Changing a minibinder against a DUF507 domain-containing protein

The target was a DUF507 domain-containing protein from the Nitrospinae/Tectomicrobia group, possibly just one domain of it. Its site combined a hydrophobic surface between helices, a largely acidic rim and an exposed strand edge.

Target sequence: MRISREKINHLSNLIVKDLEDSEDVSFLGETTDVRINIVRAITNELTIDDDIDEEVRRVLSSYSSRLIEGTREWEILYVKHYEQEATRRGV

Starting binder, 86 residues: DKSDEKKDDKIKKLAAEFLEELAERYGKSSNAKSILNIALKILANIKFPPKNMEKAIKKFIKSLFKLLPDLFEKDDKLRKKKKKKK

This is the structural model for those sequences.
């Protein structure tokens, strides 16, 4: 995981503050529980994203040596394969 | 009949529609999908008033697009052609 826990905690605090300042929403539980769930959601997604990203890149590089990372063709295939891998993992 | 299941489906649809709109303005679909997944998990912890649900969801997703992009741009800086397009 490339993002530090300190940065994730900071982002979670900013998100909680945004929600608390919003008059249109309220928390279903205590603020501390919501903050923990936000940290968990971000951490989960970054870990899963890194794992899926690595698998998709491995698959795409085996596809053809002519498929250049960053091109439109590569990005279209990346998104498609990312979705397939995420579905396989139940995410 | 469970209204919670219908409410979850409505929230998912509103988030996806707004996310697609934001993806056209702020980023490509790869980052938008990750941000959507985070948004949906957070939305499960939030009670929205029925009257302003669409507005509140859009406001929240917009805030996430401000706060989260750096989480998903680590490899894009290496792939971005900013130094290439001098």
């Amino acid at each position: 995981m490339r993002i530090s826990r300190e940065k994730i905690n900071h982002l979670s605090n900013l998100i909680v503050k945004d929600l608390e300042d919003s008059e249109d929403v309220s928390f279903l539980g205590e603020t501390t529980d919501v903050r923990i769930n936000i940290v968990r959601a971000i951490t989960n997604e970054l870990t899963i994203d890194d794992d899926i990203d690595e698998e998709v890149r491995r698959v795409l590089s085996s596809y053809s040596s002519r498929l250049i990372e960053g091109t439109r063709e590569w990005e279209i295939l990346y998104v498609k394969h990312y979705e397939q891998e995420a579905t396989r993992r139940g995410v | 009949d469970k209204s919670d299941e219908k409410k979850d489906d409505k929230i998912k649809k509103l988030a996806a529609e707004f996310l697609e709109e934001l993806a056209e303005r702020y980023g490509k679909s790869s980052n938008a999908k990750s941000i959507l997944n985070i948004a949906l998990k957070i939305l499960a912890n939030i009670k929205f008033p029925p009257k302003n649900m669409e507005k509140a969801i859009k406001k929240f997703i917009k805030s996430l697009f401000k706060l989260l992009p750096d989480l998903f741009e680590k490899d894009d800086k290496l792939r971005k052609k900013k130094k290439k397009k001098k």

All structures and binding outcomes here were model predictions, and experiments might disagree.

At the start, the binder's second helix lay against target I38, A41, I42 and E45. A short binder strand paired with the target strand around S26, and the third helix ran past target L19, I15, L11 and I3. Every change below was in the binder, and each design was built on, and compared with, the running best.

1. A44L+L71S made binding far less likely, by the model, and the start remained the running best. Binder L71, in the third helix, had nestled among target I3, L11 and L46, while second-helix A44 only grazed target L28. The variant could not be placed reliably on the target. Putting a small polar serine into a hydrophobic cluster was a plausible cause, though A44L could have contributed.

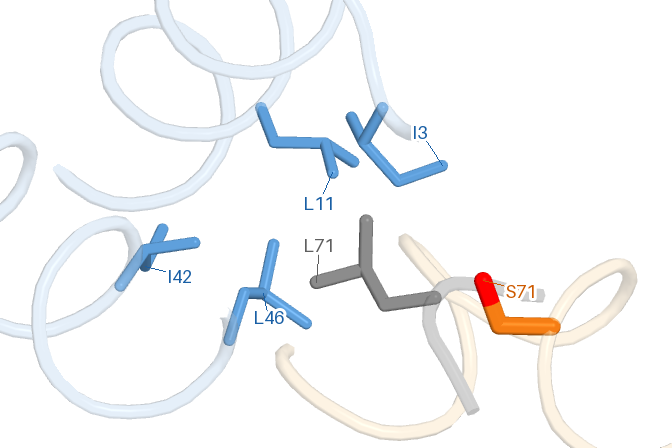
L71S is overlaid on the earlier pose near target I3, L11, I42 and L46, with the old side chain gray, the new one orange and target residues blue. In every panel, a dashed line is a polar contact in that particular model; some don't hold up in repeat predictions, and the text doesn't count them.

2. With S29E+I38V+L67R, the model judged binding more likely, and this became the running best. In the third helix, arginine 67 gave up leucine's contact with target L11, stayed against L14 and formed a salt bridge with D18. Its greasy stem and charged tip probably suited that boundary. Second-helix V38 kept target I42 and E45 and added A41, while loop position 29 stayed out of steady contact. The pose also shifted, making credit hard to assign.

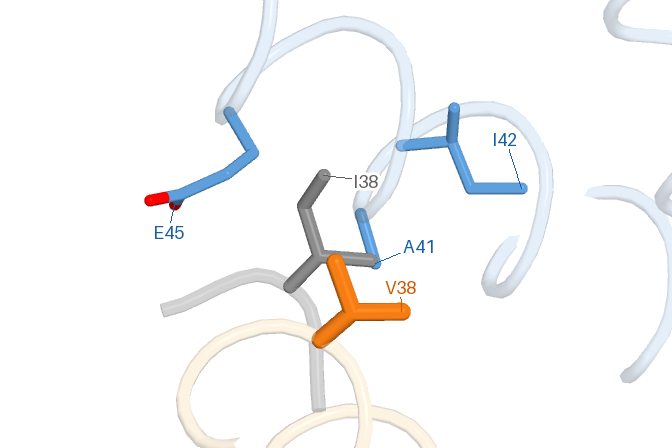
I38V is shown with target A41, I42 and E45.

3. K41L+S63I+D75A was predicted more likely to bind and was carried forward. Third-helix I63 lost serine's hydrogen bond to target D18 but leaned on both D18 and L19. Binder A75 reached target I3, which the aspartate had not, and binder L41 kept lysine's contact with target A41. Replacing polar groups beside hydrophobic surface may have helped, although the pose moved again.

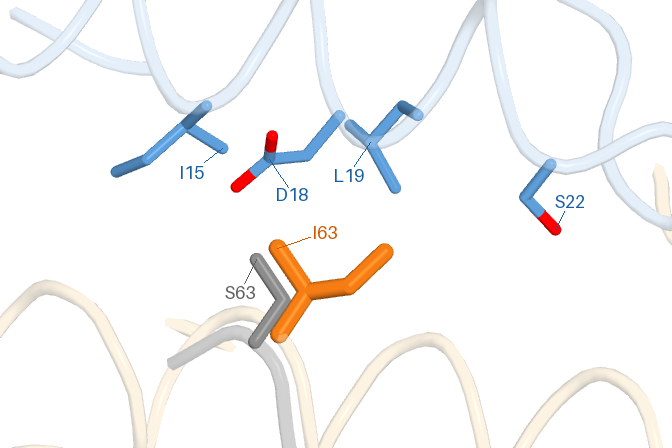
S63I appears beside target I15, D18, L19 and S22.

4. N37G+F72M was much less likely to bind in the model and was dropped. Binder N37, in the second helix, had hydrogen-bonded to target E45, which glycine hardly reached. Third-helix M72 kept target E45 but lost phenylalanine's contact with L46, and binder K74 and A75 came away from target I3. Either change could have hurt, and glycine also tends to destabilize helices.

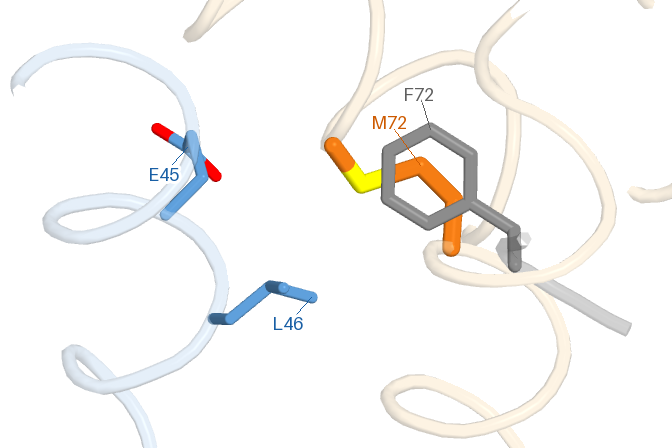
F72M is drawn with target E45 and L46.

5. L71I alone raised the predicted likelihood of binding and gave a new running best. Leucine had touched target I3, K7 and L11, whereas isoleucine met I3, I8, L11 and L46, an entirely hydrophobic set. Since the side chains are the same size, the earlier branch of isoleucine presumably fitted this cluster better, though contacts elsewhere also rearranged.

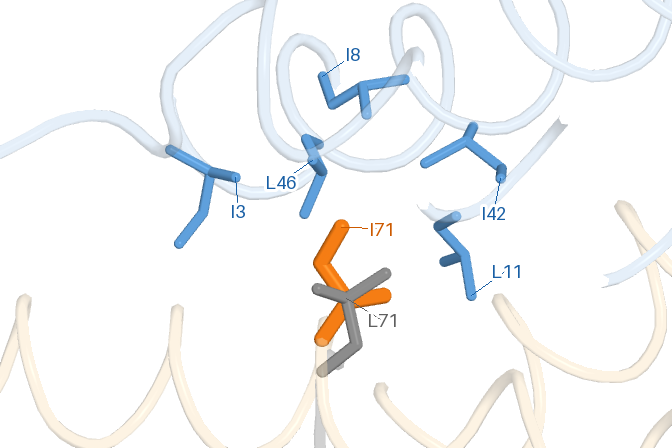
L71I is shown among target I3, I8, L11, I42 and L46, with the old binder laid onto the new pose.

6. I46L+K47E+K74E left binding about as likely as before, by the model, so the running best stayed. In the binder strand, L46 kept target F27 and added L19, while E47 preserved the backbone hydrogen bond to target S26. Third-helix E74 turned a like-charge encounter with target K7 into a salt bridge. However, binder F60 lost target L19, so gains and losses may have cancelled.

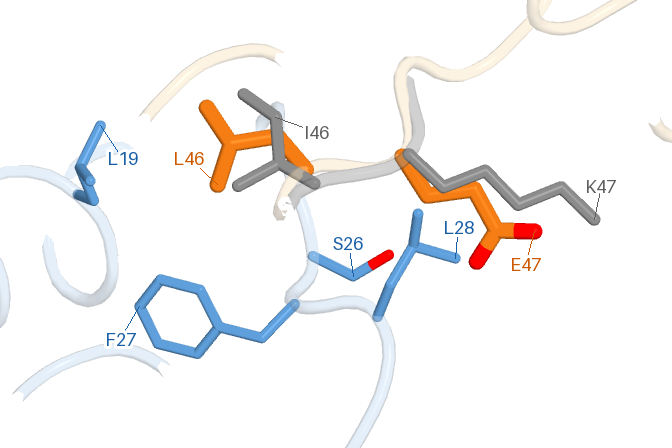
I46L+K47E appears with target L19, S26, F27 and L28, with the old binder laid onto the new pose.

7. After N37R+F72K, modelled binding was far less likely, and neither change was kept. Binder N37 had hydrogen-bonded to target E45, and binder F72 had covered target E45 and L46. No dependable pose emerged with the replacements. Positive charges might seem suited to this acidic neighborhood, but they apparently could not stand in for the short amide, the aromatic ring or both.

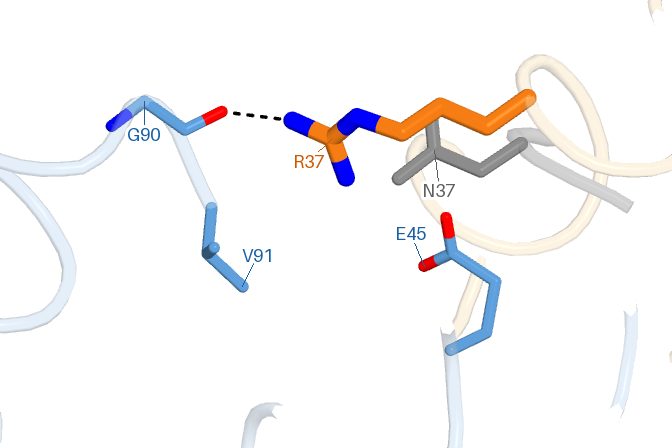
N37R is shown with target E45, G90 and V91.

8. The model found A56G+R67K+L78K, all in the third helix, less likely to bind, and it was set aside. Binder K67 retained the salt bridge to target D18 but lost L11. Glycine 56 only brushed target D24, where alanine had rested, and K78 lost leucine's faint contact with target M1 and I3. Binder F60 and I71 also lost target L19 and I8, respectively, suggesting that thinner hydrophobic packing contributed.

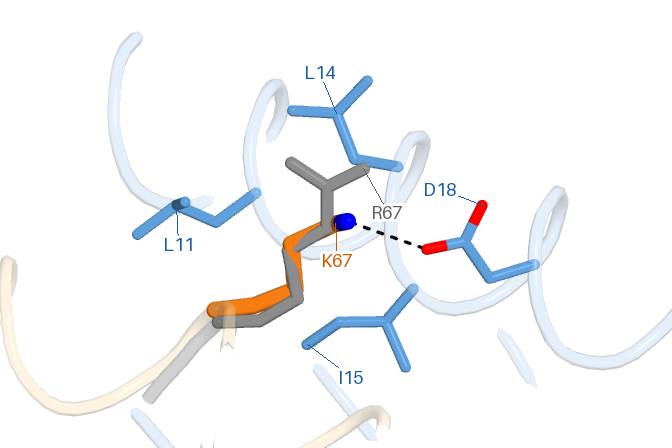
R67K is drawn beside target L11, L14, I15 and D18.

9. A56V+L68D+F72Y sharply lowered the predicted chance of binding and was discarded. These third-helix positions had contacted target D24, I15 and the E45/L46 pair, respectively, and the variant had no trustworthy placement. Burying an aspartate beside target I15 seemed the likeliest problem, but the larger valine and the tyrosine hydroxyl were not tested separately.

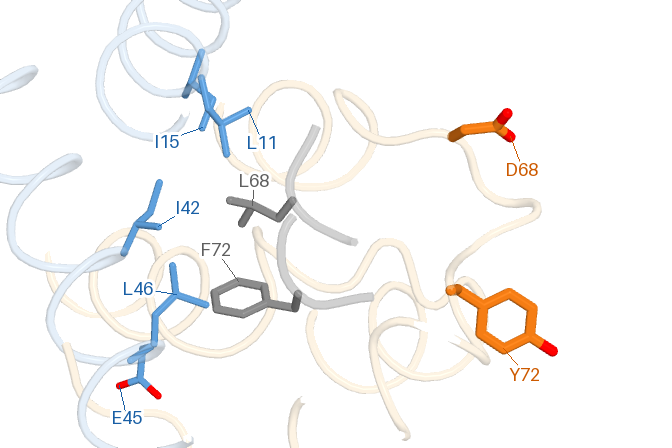
F72Y+L68D is overlaid on the earlier pose with target L11, I15, I42, E45 and L46.

10. P49N+K80R was more likely to bind, by the model, and became the running best. Binder P49, in the loop after the strand, had simply rested against target D24. Asparagine added hydrogen bonding to that residue, including between backbones. Unlike proline it has a backbone NH, which may have extended the strand pairing. Third-helix position 80 made no steady contact before or after, while binder L78 and K82 gained target R2.

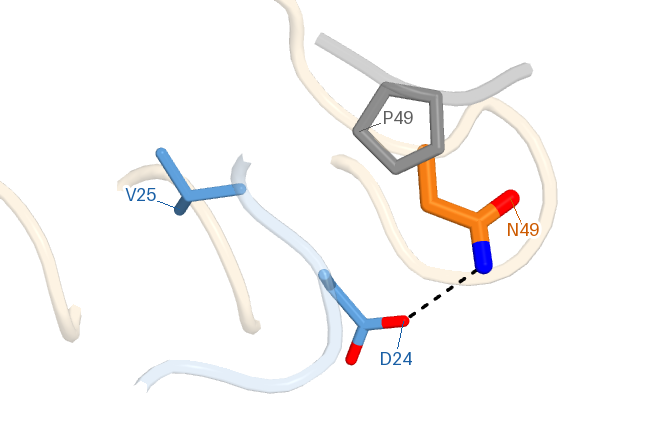
P49N appears next to target D24 and V25.

11. F48Y+K82R made predicted binding less likely and was not retained. In the binder strand, F48 had sat against target V25, but tyrosine merely skimmed D24. Near the end of the third helix, R82 left target R2, hydrogen-bonded to the backbone of M1 and formed a salt bridge with D50. Those contacts looked favorable, so the tyrosine may have been the problem.

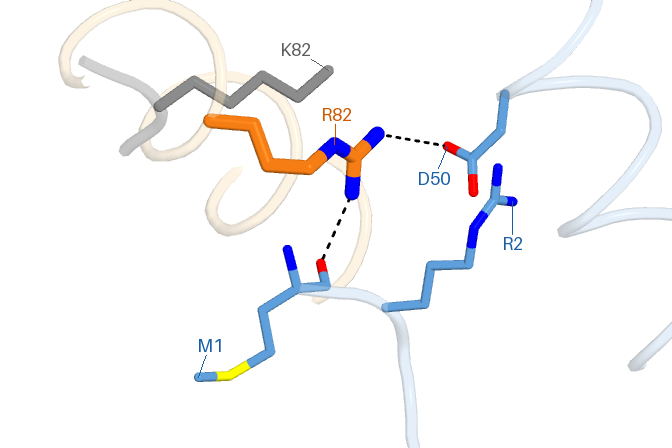
K82R is shown with target M1, R2 and D50.

12. With F48I, binding was about equally likely in the model, and phenylalanine stayed. Isoleucine also lost target V25 and only grazed D24, and binder K82 lost its packing against target R2. Losing the V25 contact was therefore unlikely to explain design 11 by itself. The tyrosine hydroxyl or K82R could have been responsible there, but the contacts did not settle it.

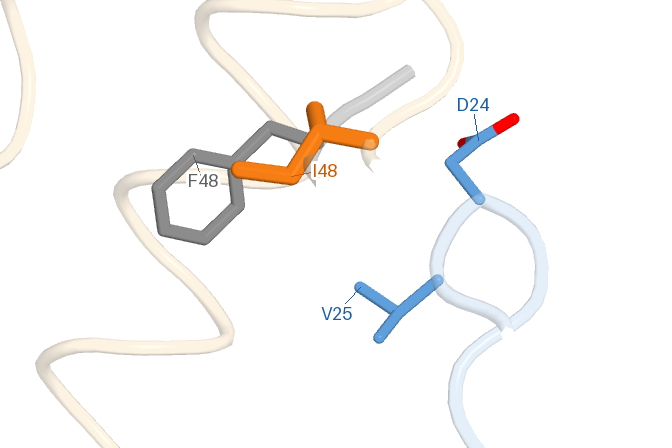
F48I is drawn with target D24 and V25.

13. V38L+R67Q+L78Q came out far less likely to bind in the prediction and was dropped. Binder Q67 still lay against target L14 and I15 but, being neutral, lost the salt bridge to D18. Binder L38 kept target I42 and lost A41, while Q78 moved from target R2 to M1. The missing charge pair and a poorer fit at position 38 were both reasonable suspects.

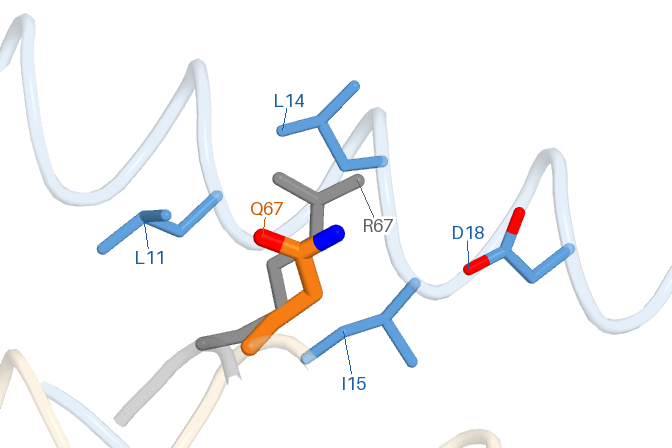
R67Q appears among target L11, L14, I15 and D18.

14. For I46A+L78F+K86E, the computed likelihood of binding fell steeply, leaving the running best unchanged. Binder I46 had pressed against target V25 and F27, whereas alanine scarcely reached that strand. Binder F78 lost target R2, and terminal position 86 remained out of steady contact. The hydrogen bond from binder N45 to target N37 also vanished, consistent with a loosened strand region.

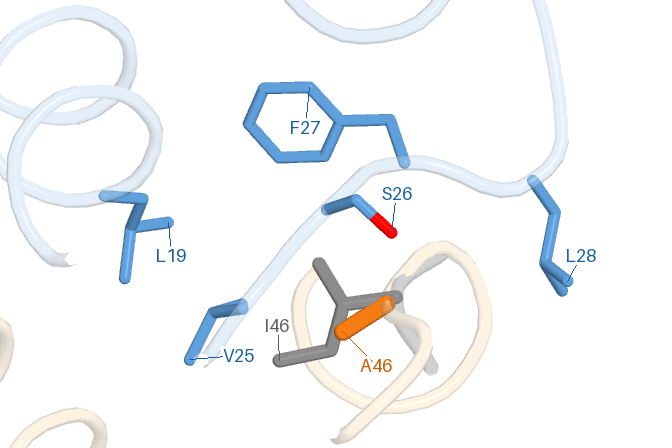
I46A is shown with target L19, V25, S26, F27 and L28.

15. I46M+K47L+R79F was far less likely to bind, by the model, and was discarded. Binder I46 and K47 had held the target strand, and third-helix R79 had formed salt bridges with target D49 and D50. With no reliable pose, the new contacts were unknown. Phenylalanine could not have kept those charge pairs, and flexible methionine may have supported the strand less well.

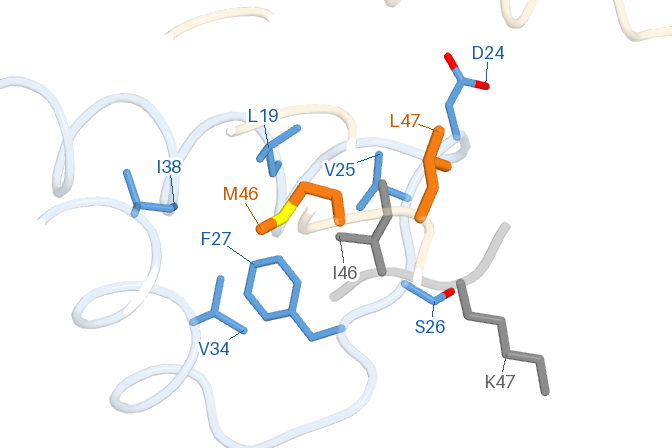
I46M+K47L is drawn with target L19, D24, V25, S26, F27, V34 and I38.

16. S34D+I63T+I71L left the binder much less likely to bind in the model, and none of the changes was kept. Second-helix D34 replaced serine's hydrogen bond to target E45 with neighboring negative charges. Binder T63 lost target L19, and L71 traded target I8 for K7. That reversed the isolated gain of design 5, so I71L probably accounted for part of the drop.

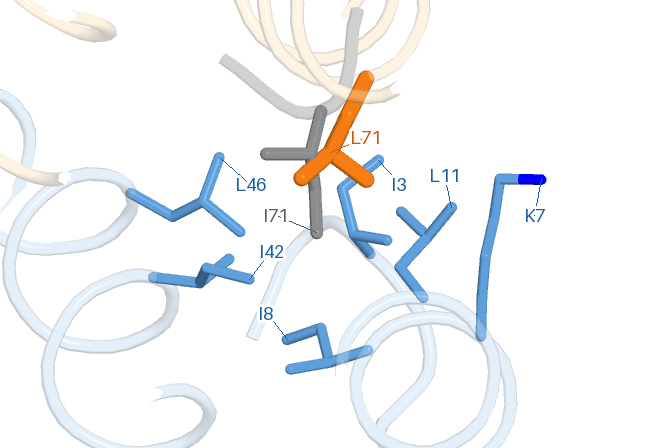
I71L appears with target I3, K7, I8, L11, I42 and L46.

17. S34D+K74E made binding more likely, by the model, and became the running best. Binder E74 kept target I3 and formed a salt bridge with K7, where lysine had put like charges together. Binder D34 lost the hydrogen bond to target E45 and sat near both E45 and D49, which looked unfavorable. K74E was thus the more plausible contributor, although the same bridge had brought no net gain in design 6.

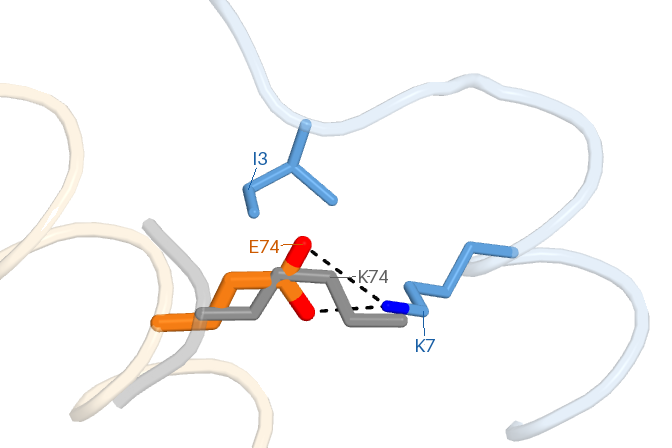
K74E is shown beside target I3 and K7.

18. E5K+K7R+K13R+K66D increased the predicted likelihood of binding and was kept. Binder positions 5, 7 and 13 lay in the first helix and 66 in the third, and none touched the target steadily before or after. The contacts did not explain this result; an effect on the binder's own fold or charge distribution was possible.

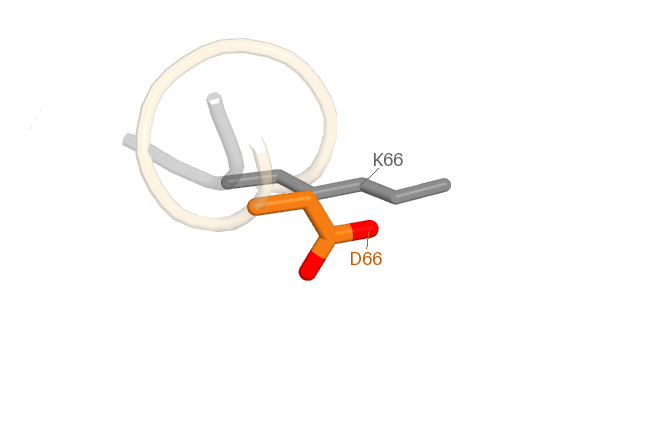
K66D is shown with no target residue close enough to draw.

Design 18 was the overall best, with a confidently predicted interface, and was far more likely to bind than the start, by the model.

Final sequence: DKSDKKRDDKIKRLAAEFLEELAERYGKESNAKDILNVALLILANIKFNPKNMEKAIKKFIKILFDRLPDIFEEADKLRRKKKKKK

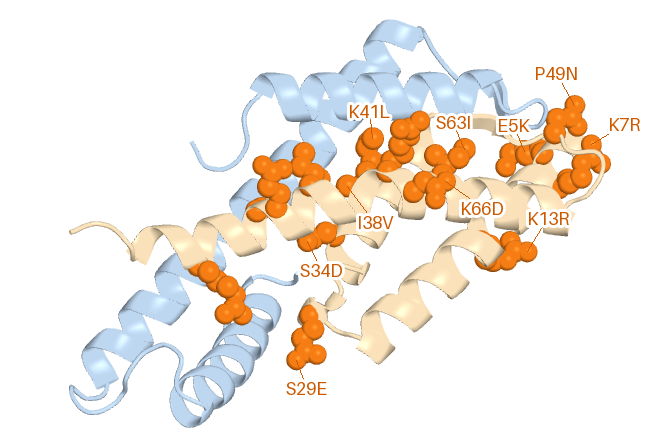
The final complex is shown with the target pale blue, the binder pale orange and side chains that differ from the start as orange spheres.

Against this target, the predictions favored a closely fitted hydrophobic center. The clearest evidence was for isoleucine over leucine at binder 71, facing target I3, I8 and L11. Around it, the best design had aromatic F72 on target E45 and L46, aliphatic L68 on target I15 and I42, and small A75 on target I3, with nonpolar binder V38, L41 and I63 extending the surface. At the strand edge, they favored binder I46 against target V25 and F27, with backbone hydrogen bonds from binder 45, 47 and 49 to target L28, S26 and D24. Binder 48 tolerated phenylalanine or isoleucine.

At the rim, the predictions favored matched polar partners: binder R67 with target D18, binder E74 with target K7, binder R79 with target D50 and binder N37 with target E45. They disfavored designs that put polar or charged side chains at binder 68, 71 or 72, cut back 37, 46 or 56, or removed the positive charge at 67 or 79. Most of these preferences came from combined changes, so each position's share remained an inference.